A Designed Minibinder on Phosphoserine Phosphatase

A tryptophan at the end of a helix is the most distinctive residue of this site. It sits beside a phenylalanine and a run of valines, with the edge of a strand close by and charged residues around the rim. The target is phosphoserine phosphatase from Clostridium sp. BL8, and the binder is a minibinder of 70 residues. The structures and the changes in binding described here were all computed by a model that judges predicted interfaces; none was measured.

Target sequence: MKCIVITVGPKQVAKVVCDIWGFDDYYGSDYEVVHEEFTGTIVNYIGAEEKIQCLKDYCEKNVINPEECVAVGDGSTDIPMFRYCGKSIAINSSSKVRENAMYAVDTEDLRDILKYIT

Starting binder sequence: NKKEAKLLRKFLEKSSKEEIDKALDFSFIFPPKEVDTEEEILEEVSKARKVVSNSNKAKQMEDLIDKAEQ

The two are predicted to dock like this:
């Protein structure tokens, strides 16, 4: 099994993380680049609705049942994925975000979620 | 990956704390396991753990940039 990593920030951040640690895939916002610098324009933003669409596309492409996926995050942009995946874990999050996840974990060591993934 | 490292170094220099925090606030999806050993599950969770930090996000970004240059 591999992990997919997603950011609302520049996709290059997720790409670097993916390259260093060996995640299966990554998603992030398309920030415009001219002469090797970000211009400040976001060409394609990855917010709440876009995150769930990325997940849907990944599942369809790889023939994965979303009921068998686990979504992990701490922000309101994760709520659609929490509702779409069979399991969801809100990490160090507000009460609103926690209310929308199957499990809520406050931790400084992400390994605490292991029991929910097995 | 020297191109991404150079680009992200400029991002770190020019972006607000809020933009850097959001860029490093990752969401993770764990698809179903084809192999169900506890050791393999721990390895994947441990990868995600390495990119989640409760400390200084600017320093975390700097560390990522340095690793990307290698």

In the starting model, the tryptophan, Trp21 of the target, met Lys47, Lys50 and Val51 on the binder's third helix. Binder residues 27 to 30 formed a strand that paired with target strands at Ile4, Ile6, Val70 and Val72. The first helix ran past the target's Gln12, Val13, Val16 and Phe38. This design was the first current lead.

The first variant carried Glu4Leu. On the binder's first helix, Glu4 lay against the target's Gln12, Lys15 and Val16. Incorporating Glu4Leu was predicted not to alter affinity, so the lead stood. Leu4 met the same three residues, but Lys33 and Arg49, elsewhere on the binder, lost polar contacts, which may have offset any gain.

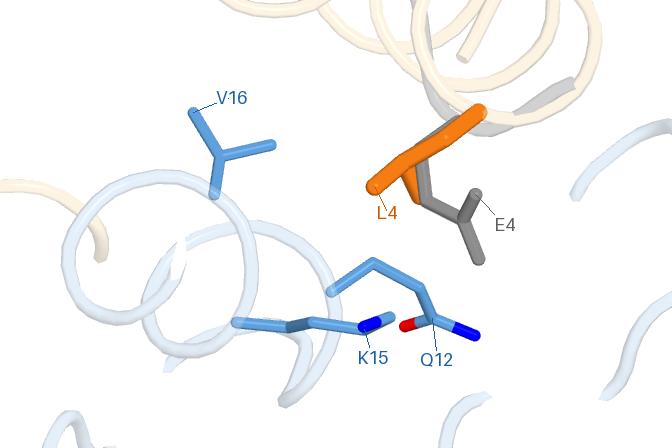
Glu4Leu beside the target's Gln12, Lys15 and Val16, with the old side chain gray, the new one orange and the target's residues blue. Dashes in these pictures mark polar contacts in a single prediction; the text goes by what most predictions agree on, which may be fewer bonds.

The next substitution was Lys50Glu, on the third helix, where Lys50 rested on the target's Trp21. Lys50Glu was likely a wash by the model's estimate, and the lead was kept. Glu50 still touched Trp21 and added a hydrogen bond to it, while contacts from Phe30 and Lys33 to the target's Met1 disappeared. The indole ring apparently tolerated either charge.

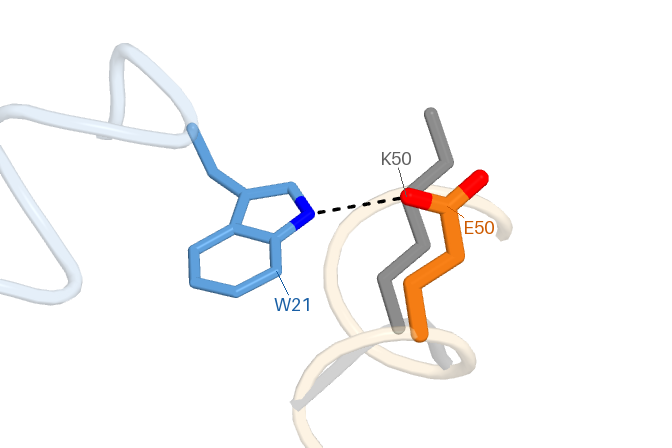
Lys50Glu at the target's Trp21.

Phe11Leu + Phe30Val followed. Phe11 touched the target's Pro10 and Phe38. Phe30, in the binder's strand, covered Met1, Cys3, Val72 and Ile117 and paired with Val70. With this pair in place, binding to the target was predicted to get much worse, and neither change was kept. The model did not place the new side chains reliably, so there are no contacts to compare. Both substitutions removed an aromatic ring, a plausible cause, but their shares cannot be separated.

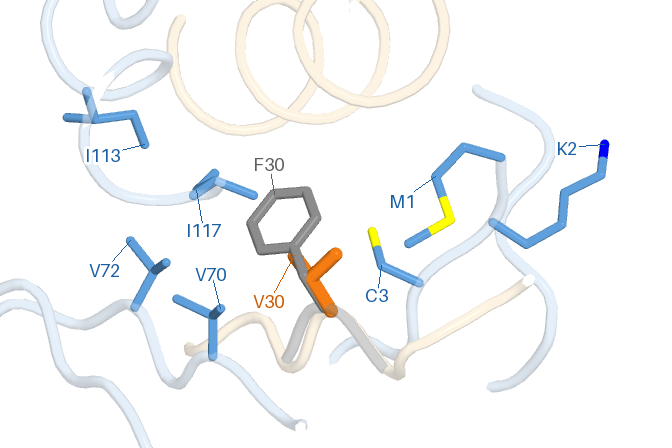
Phe30Val near the target's Met1, Lys2, Cys3, Val70, Val72, Ile113 and Ile117.

Phe28Val + Leu64Phe came next. Phe28 filled a space between the target's Cys3, Val5 and Phe23 while its backbone paired with Val72; Leu64, on the fourth helix, touched Val17. Judged against the current lead, the pair was predicted to confer greatly diminished binding, and it was dropped. Again the new residues had no dependable placement. Valine is much smaller than phenylalanine, so lost contact area is possible, though Leu64Phe may have contributed.

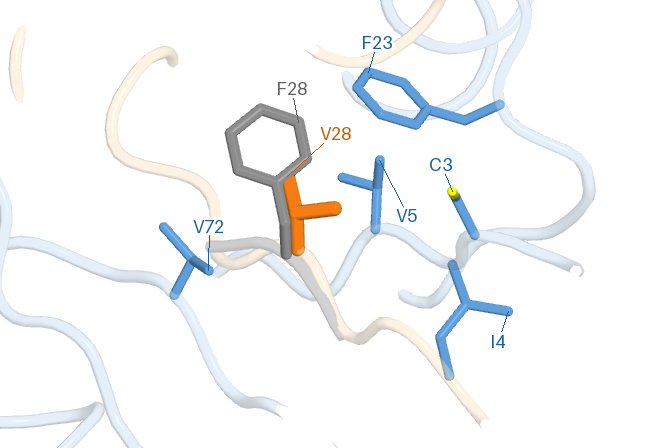
Phe28Val near the target's Cys3, Ile4, Val5, Phe23 and Val72.

Pro32Ile changed the loop just after the strand, where Pro32 touched the target's Ile64 and Glu68. Incorporating Pro32Ile was predicted to boost affinity, and the variant became the current lead. Ile32 lay against Met1 and Ile117, and its backbone hydrogen-bonded with that of Glu68. Proline lacks a backbone N–H and so has less capacity for such bonds, which probably explains part of the gain.

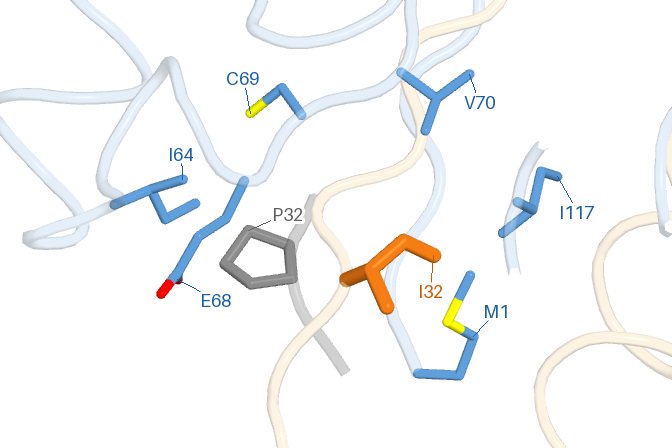
Pro32Ile near the target's Met1, Ile64, Glu68, Cys69, Val70 and Ile117.

Phe28Tyr + Asp36Glu was tried on that lead. Phe28 still touched Cys3, Val5 and Phe23, and the side chain of Asp36 hydrogen-bonded to the backbone of the target's Met1. The pair was likely a setback, according to the predictions, and was not kept. Both new residues retained their predecessors' contacts, so the contacts do not explain the loss. A tyrosine hydroxyl among mostly apolar neighbors may be unwelcome, but Asp36Glu cannot be excluded.

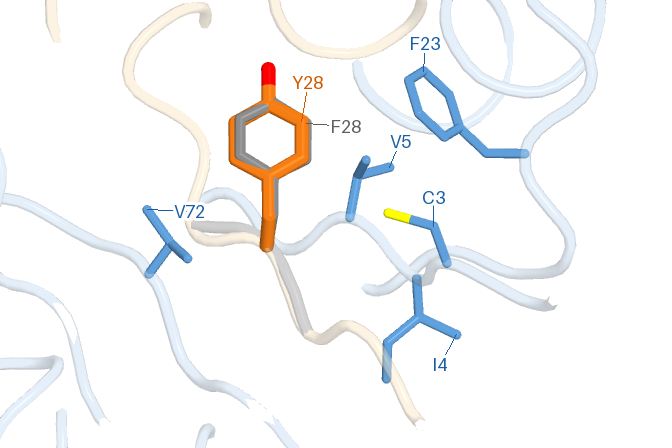
Phe28Tyr near the target's Cys3, Ile4, Val5, Phe23 and Val72.

Ser27Lys altered the start of the binder's strand. Ser27 paired with the target's Ile6 through its backbone, and its side chain hydrogen-bonded to Lys51 and Asp78. With Ser27Lys, binding to the target was predicted to get worse, and the lead remained. Lys27 kept the pairing and gained salt bridges with Asp74 and Asp78, but it put a second positive charge near Lys51. That repulsion may have outweighed the new attractions.

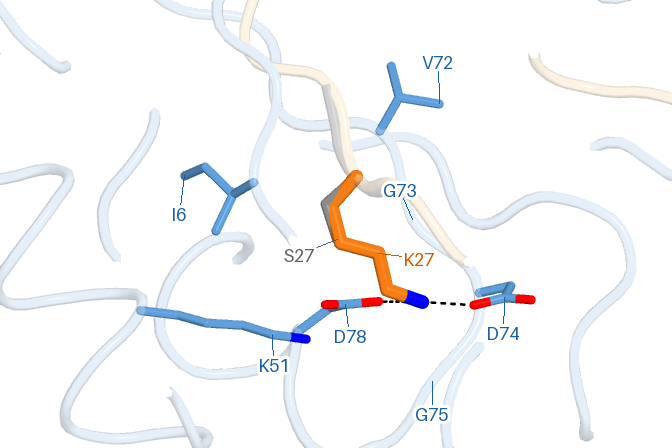
Ser27Lys near the target's Ile6, Lys51, Val72, Gly73, Asp74, Gly75 and Asp78.

Phe11Leu was then tested alone, with Phe11 still against Pro10 and Phe38. Judged against the current lead, it was predicted to confer diminished binding, and Phe11 was retained. Leu11 kept Phe38 but lost Pro10. The smaller, non-aromatic side chain probably covered less of this corner.

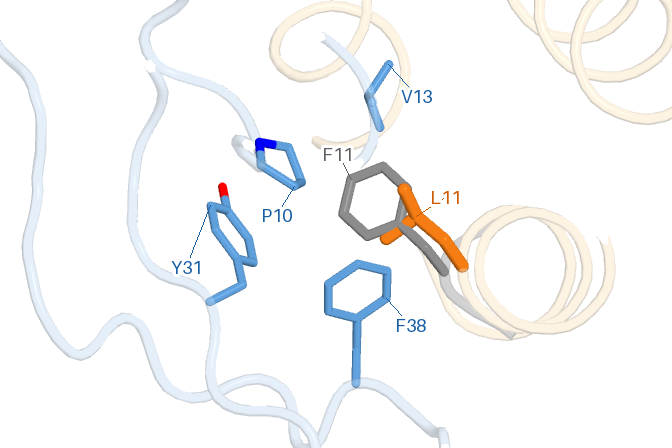
Phe11Leu near the target's Pro10, Val13, Tyr31 and Phe38.

Leu8Glu changed a first-helix residue that lay against the target's Gln12, Val13 and Val16. Incorporating Leu8Glu was predicted to reduce affinity severely, so the lead was unchanged. Glu8 touched Val13 and Phe38 and its side chain hydrogen-bonded to the backbone of Val13, but contact with Gln12 and Val16 was lost. Placing a charge against apolar side chains is the likely cost.

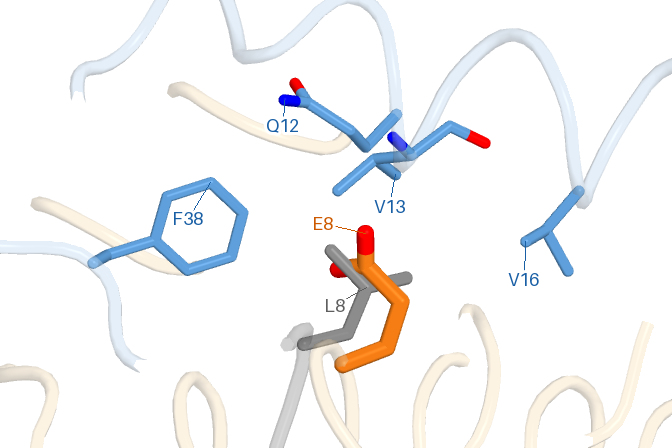
Leu8Glu near the target's Gln12, Val13, Val16 and Phe38.

Ala48Ser + Lys67Ala involved the third and fourth helices. Ala48 lay against the target's Phe23, and Lys67 against Ile20. The pair was likely a setback, as modelled, and was set aside. Ser48 only grazed Phe23 and Leu110, while Ala67 still reached Ile20. Serine's polarity beside Phe23 may have hurt, but the effects of the two substitutions were not separated.

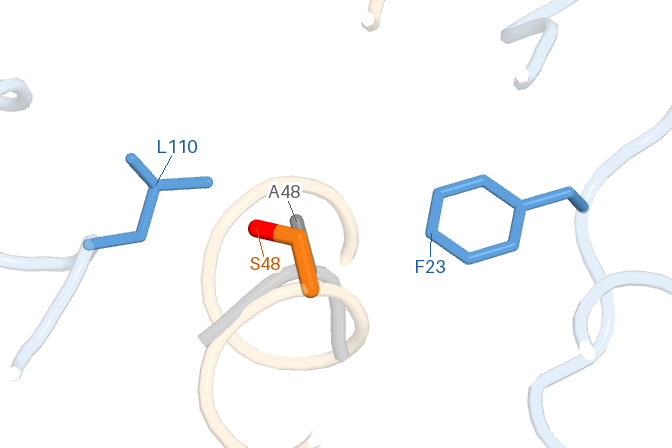
Ala48Ser near the target's Phe23 and Leu110.

Lys33Ser + Ile41Phe followed. Lys33 sat close to the target's Lys2, a like charge, and Ile41 rested on Met1 and Ile117. With both changes, binding to the target was predicted to get worse, and neither was kept. Ser33 formed a hydrogen bond with Glu68, while Phe41 touched Leu114 and Ile117 but not Met1. The bulkier ring may have fitted less well, though the contacts do not settle the matter.

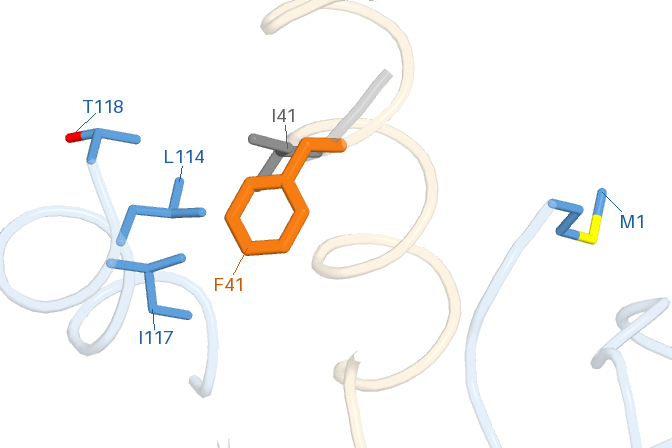
Ile41Phe near the target's Met1, Leu114, Ile117 and Thr118.

Ala23Thr + Ala68Ile enlarged two small residues. The backbone of Ala23 hydrogen-bonded to the target's Thr7, and Ala68 lay against Val16. Judged against the current lead, the pair was predicted to confer much weaker binding, and both alanines stayed. Thr23 lost the bond to Thr7 and touched Pro10; Ile68 still met Val16, but Leu8 lost Gln12 and Val13. Crowding from the added bulk is a reasonable inference, with neither change singled out.

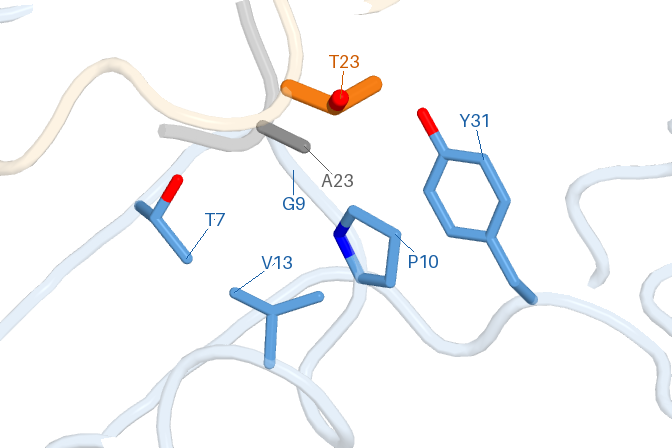
Ala23Thr near the target's Thr7, Gly9, Pro10, Val13 and Tyr31.

Leu7Gln + Ala48Pro came next. Leu7 touched the target's Val33, Glu36, Glu37 and Phe38, and Ala48 touched Phe23. Incorporating the pair was predicted to reduce affinity by a large margin, and the lead held. Gln7 made only slight contact with its surroundings, and Pro48 lost Phe23. A polar side chain suits Val33 and Phe38 poorly, and proline tends to disturb helices; either could have contributed.

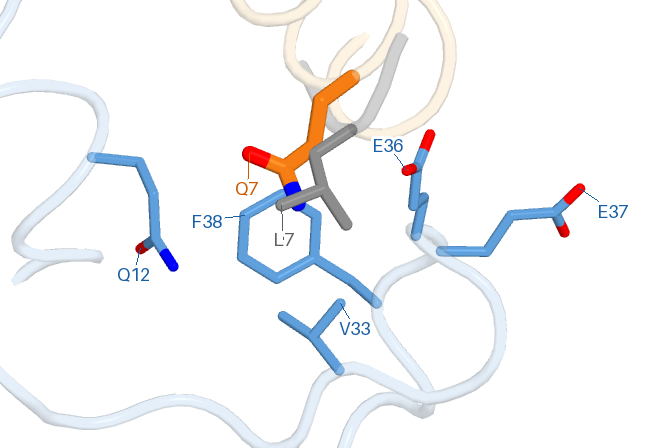
Leu7Gln near the target's Gln12, Val33, Glu36, Glu37 and Phe38.

In Ser27Thr + Glu44Arg, Ser27 again began with its pairing to Ile6 and its bonds to Lys51 and Asp78. Glu44, on the third helix, touched Met1, Lys2 and Cys3, with the target's Asp24 nearby as a like charge. The pair was likely a setback in the model's view and was not adopted. Thr27 kept every bond and added contact with Asp78 and Met81. Arg44 gained a salt bridge with Asp24 but lost Cys3. These contacts do not account for the decline, although Arg44 did place positive charge beside Lys2.

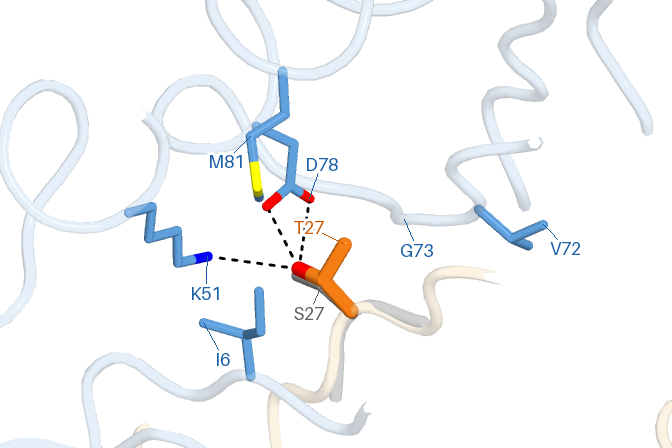
Ser27Thr near the target's Ile6, Lys51, Val72, Gly73, Asp78 and Met81.

Glu4Leu returned, now as Glu4Leu + Asp36Ser. Glu4 had a salt bridge with the target's Lys15 but sat near Asp19, a like charge; Asp36 still hydrogen-bonded to the backbone of Met1. With this pair, binding to the target was predicted to get better, and both substitutions were carried forward alongside Pro32Ile. Leu4 lay against Gln12, Lys15 and Val16, while Ser36 only skimmed Met1. Relief from Asp19 may have helped, but Glu4Leu alone had been neutral in the earlier, Pro32 background, so the credit stays undivided.

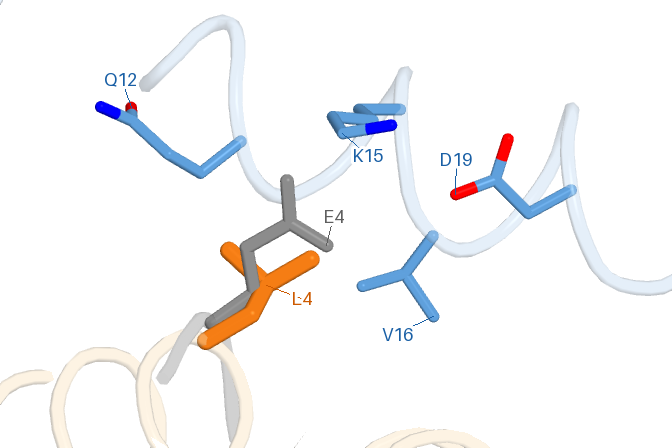
Glu4Leu near the target's Gln12, Lys15, Val16 and Asp19.

Lys6Arg + Leu24Met started from two light contacts, Lys6 with the target's Glu36 and Leu24 with Val13. Judged against the current lead, the pair was predicted to confer no change in binding, and it was not carried forward. Arg6 formed a salt bridge with Glu36, and Met24 touched Val13 as lightly as before. Small losses from Phe26 and Met61 may have balanced the gain.

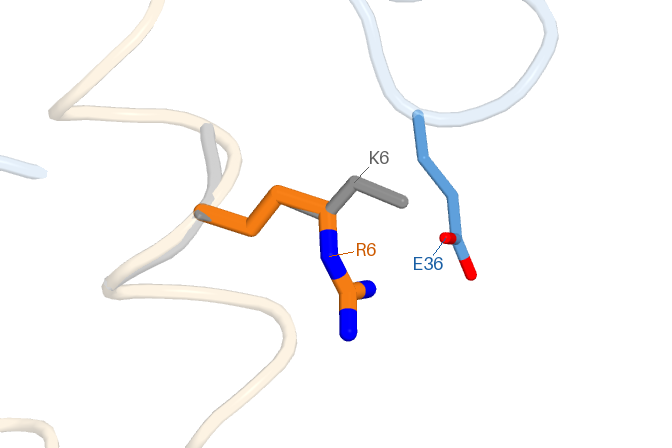
Lys6Arg near the target's Glu36.

Glu44Asp was tested alone. Glu44 touched the target's Met1, Lys2 and Cys3, and its side chain hydrogen-bonded to the backbone of Cys3. Incorporating Glu44Asp was predicted to reduce affinity, so Glu44 was kept. Asp44 retained only Met1. The charge was unchanged, so the shorter side chain is the probable reason.

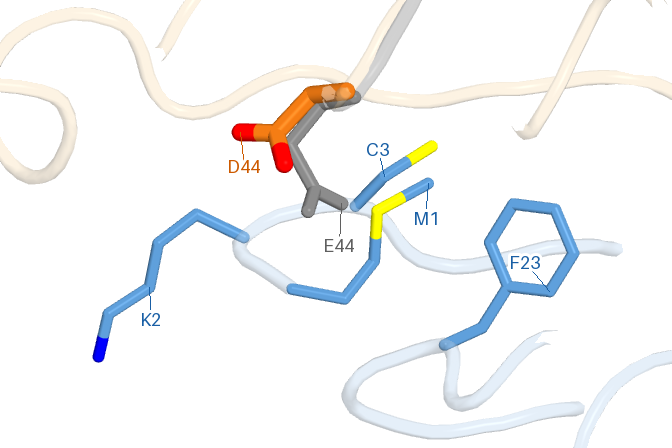
Glu44Asp near the target's Met1, Lys2, Cys3 and Phe23.

Lys6Arg + Met61Val paired a repeated substitution with a new one on the fourth helix, where Met61 lay against the target's Val13. The pair was likely a serious setback, the model indicated, and the lead stood. Arg6 again bridged to Glu36, but Val61 had no lasting contact with the target, and Leu8 lost Gln12 and Val13. Since Lys6Arg had been harmless beside Leu24Met, suspicion falls on the smaller Val61, without proof.

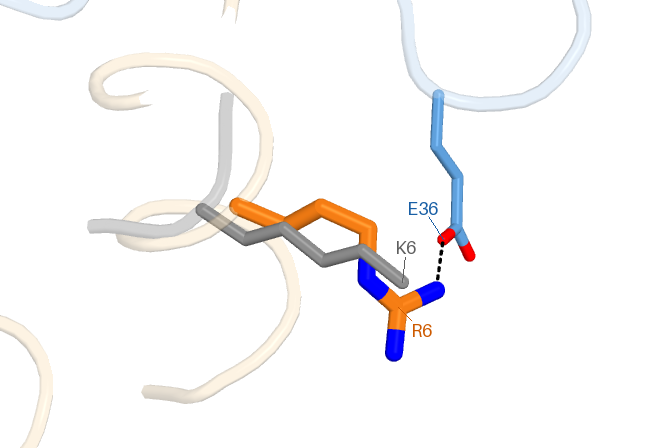
Lys6Arg near the target's Glu36.

The overall best design therefore carried Glu4Leu, Pro32Ile and Asp36Ser, and its binding was predicted to be far better than that of the starting design.

Final binder sequence: NKKLAKLLRKFLEKSSKEEIDKALDFSFIFPIKEVSTEEEILEEVSKARKVVSNSNKAKQMEDLIDKAEQ

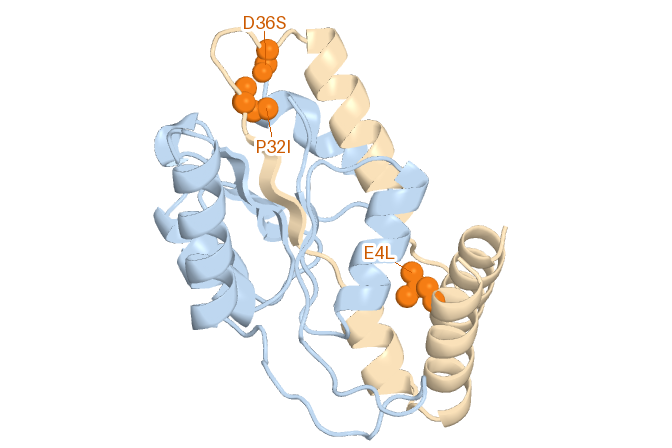
The whole final complex, with the target pale blue, the binder pale orange and the side chains that differ from the start shown as orange spheres.

What this target wants, so far as the predictions show, is an apolar first helix, a well-paired strand and a snug third helix. They favor leucine at binder position 8, against Val13 and Val16, and phenylalanine at 11, against Pro10 and Phe38. Leucine at 7 is favored less certainly, because its replacement was tested only with another change. In the strand, serine at 27 suits Lys51 and Asp78, and lysine there is best avoided. Phenylalanine at 28 and 30 appears valuable, though every test of either came in a pair. Isoleucine at 32 is favored over proline. Glutamate at 44 is favored for its reach to Cys3, with aspartate too short. Leucine at 4 and serine at 36 are supported together, not separately. Position 50 accepted either charge beside Trp21. The predictions also advise caution about adding bulk at 23 and 68, putting serine or proline at 48, or trimming Met61, though none of these was tested alone.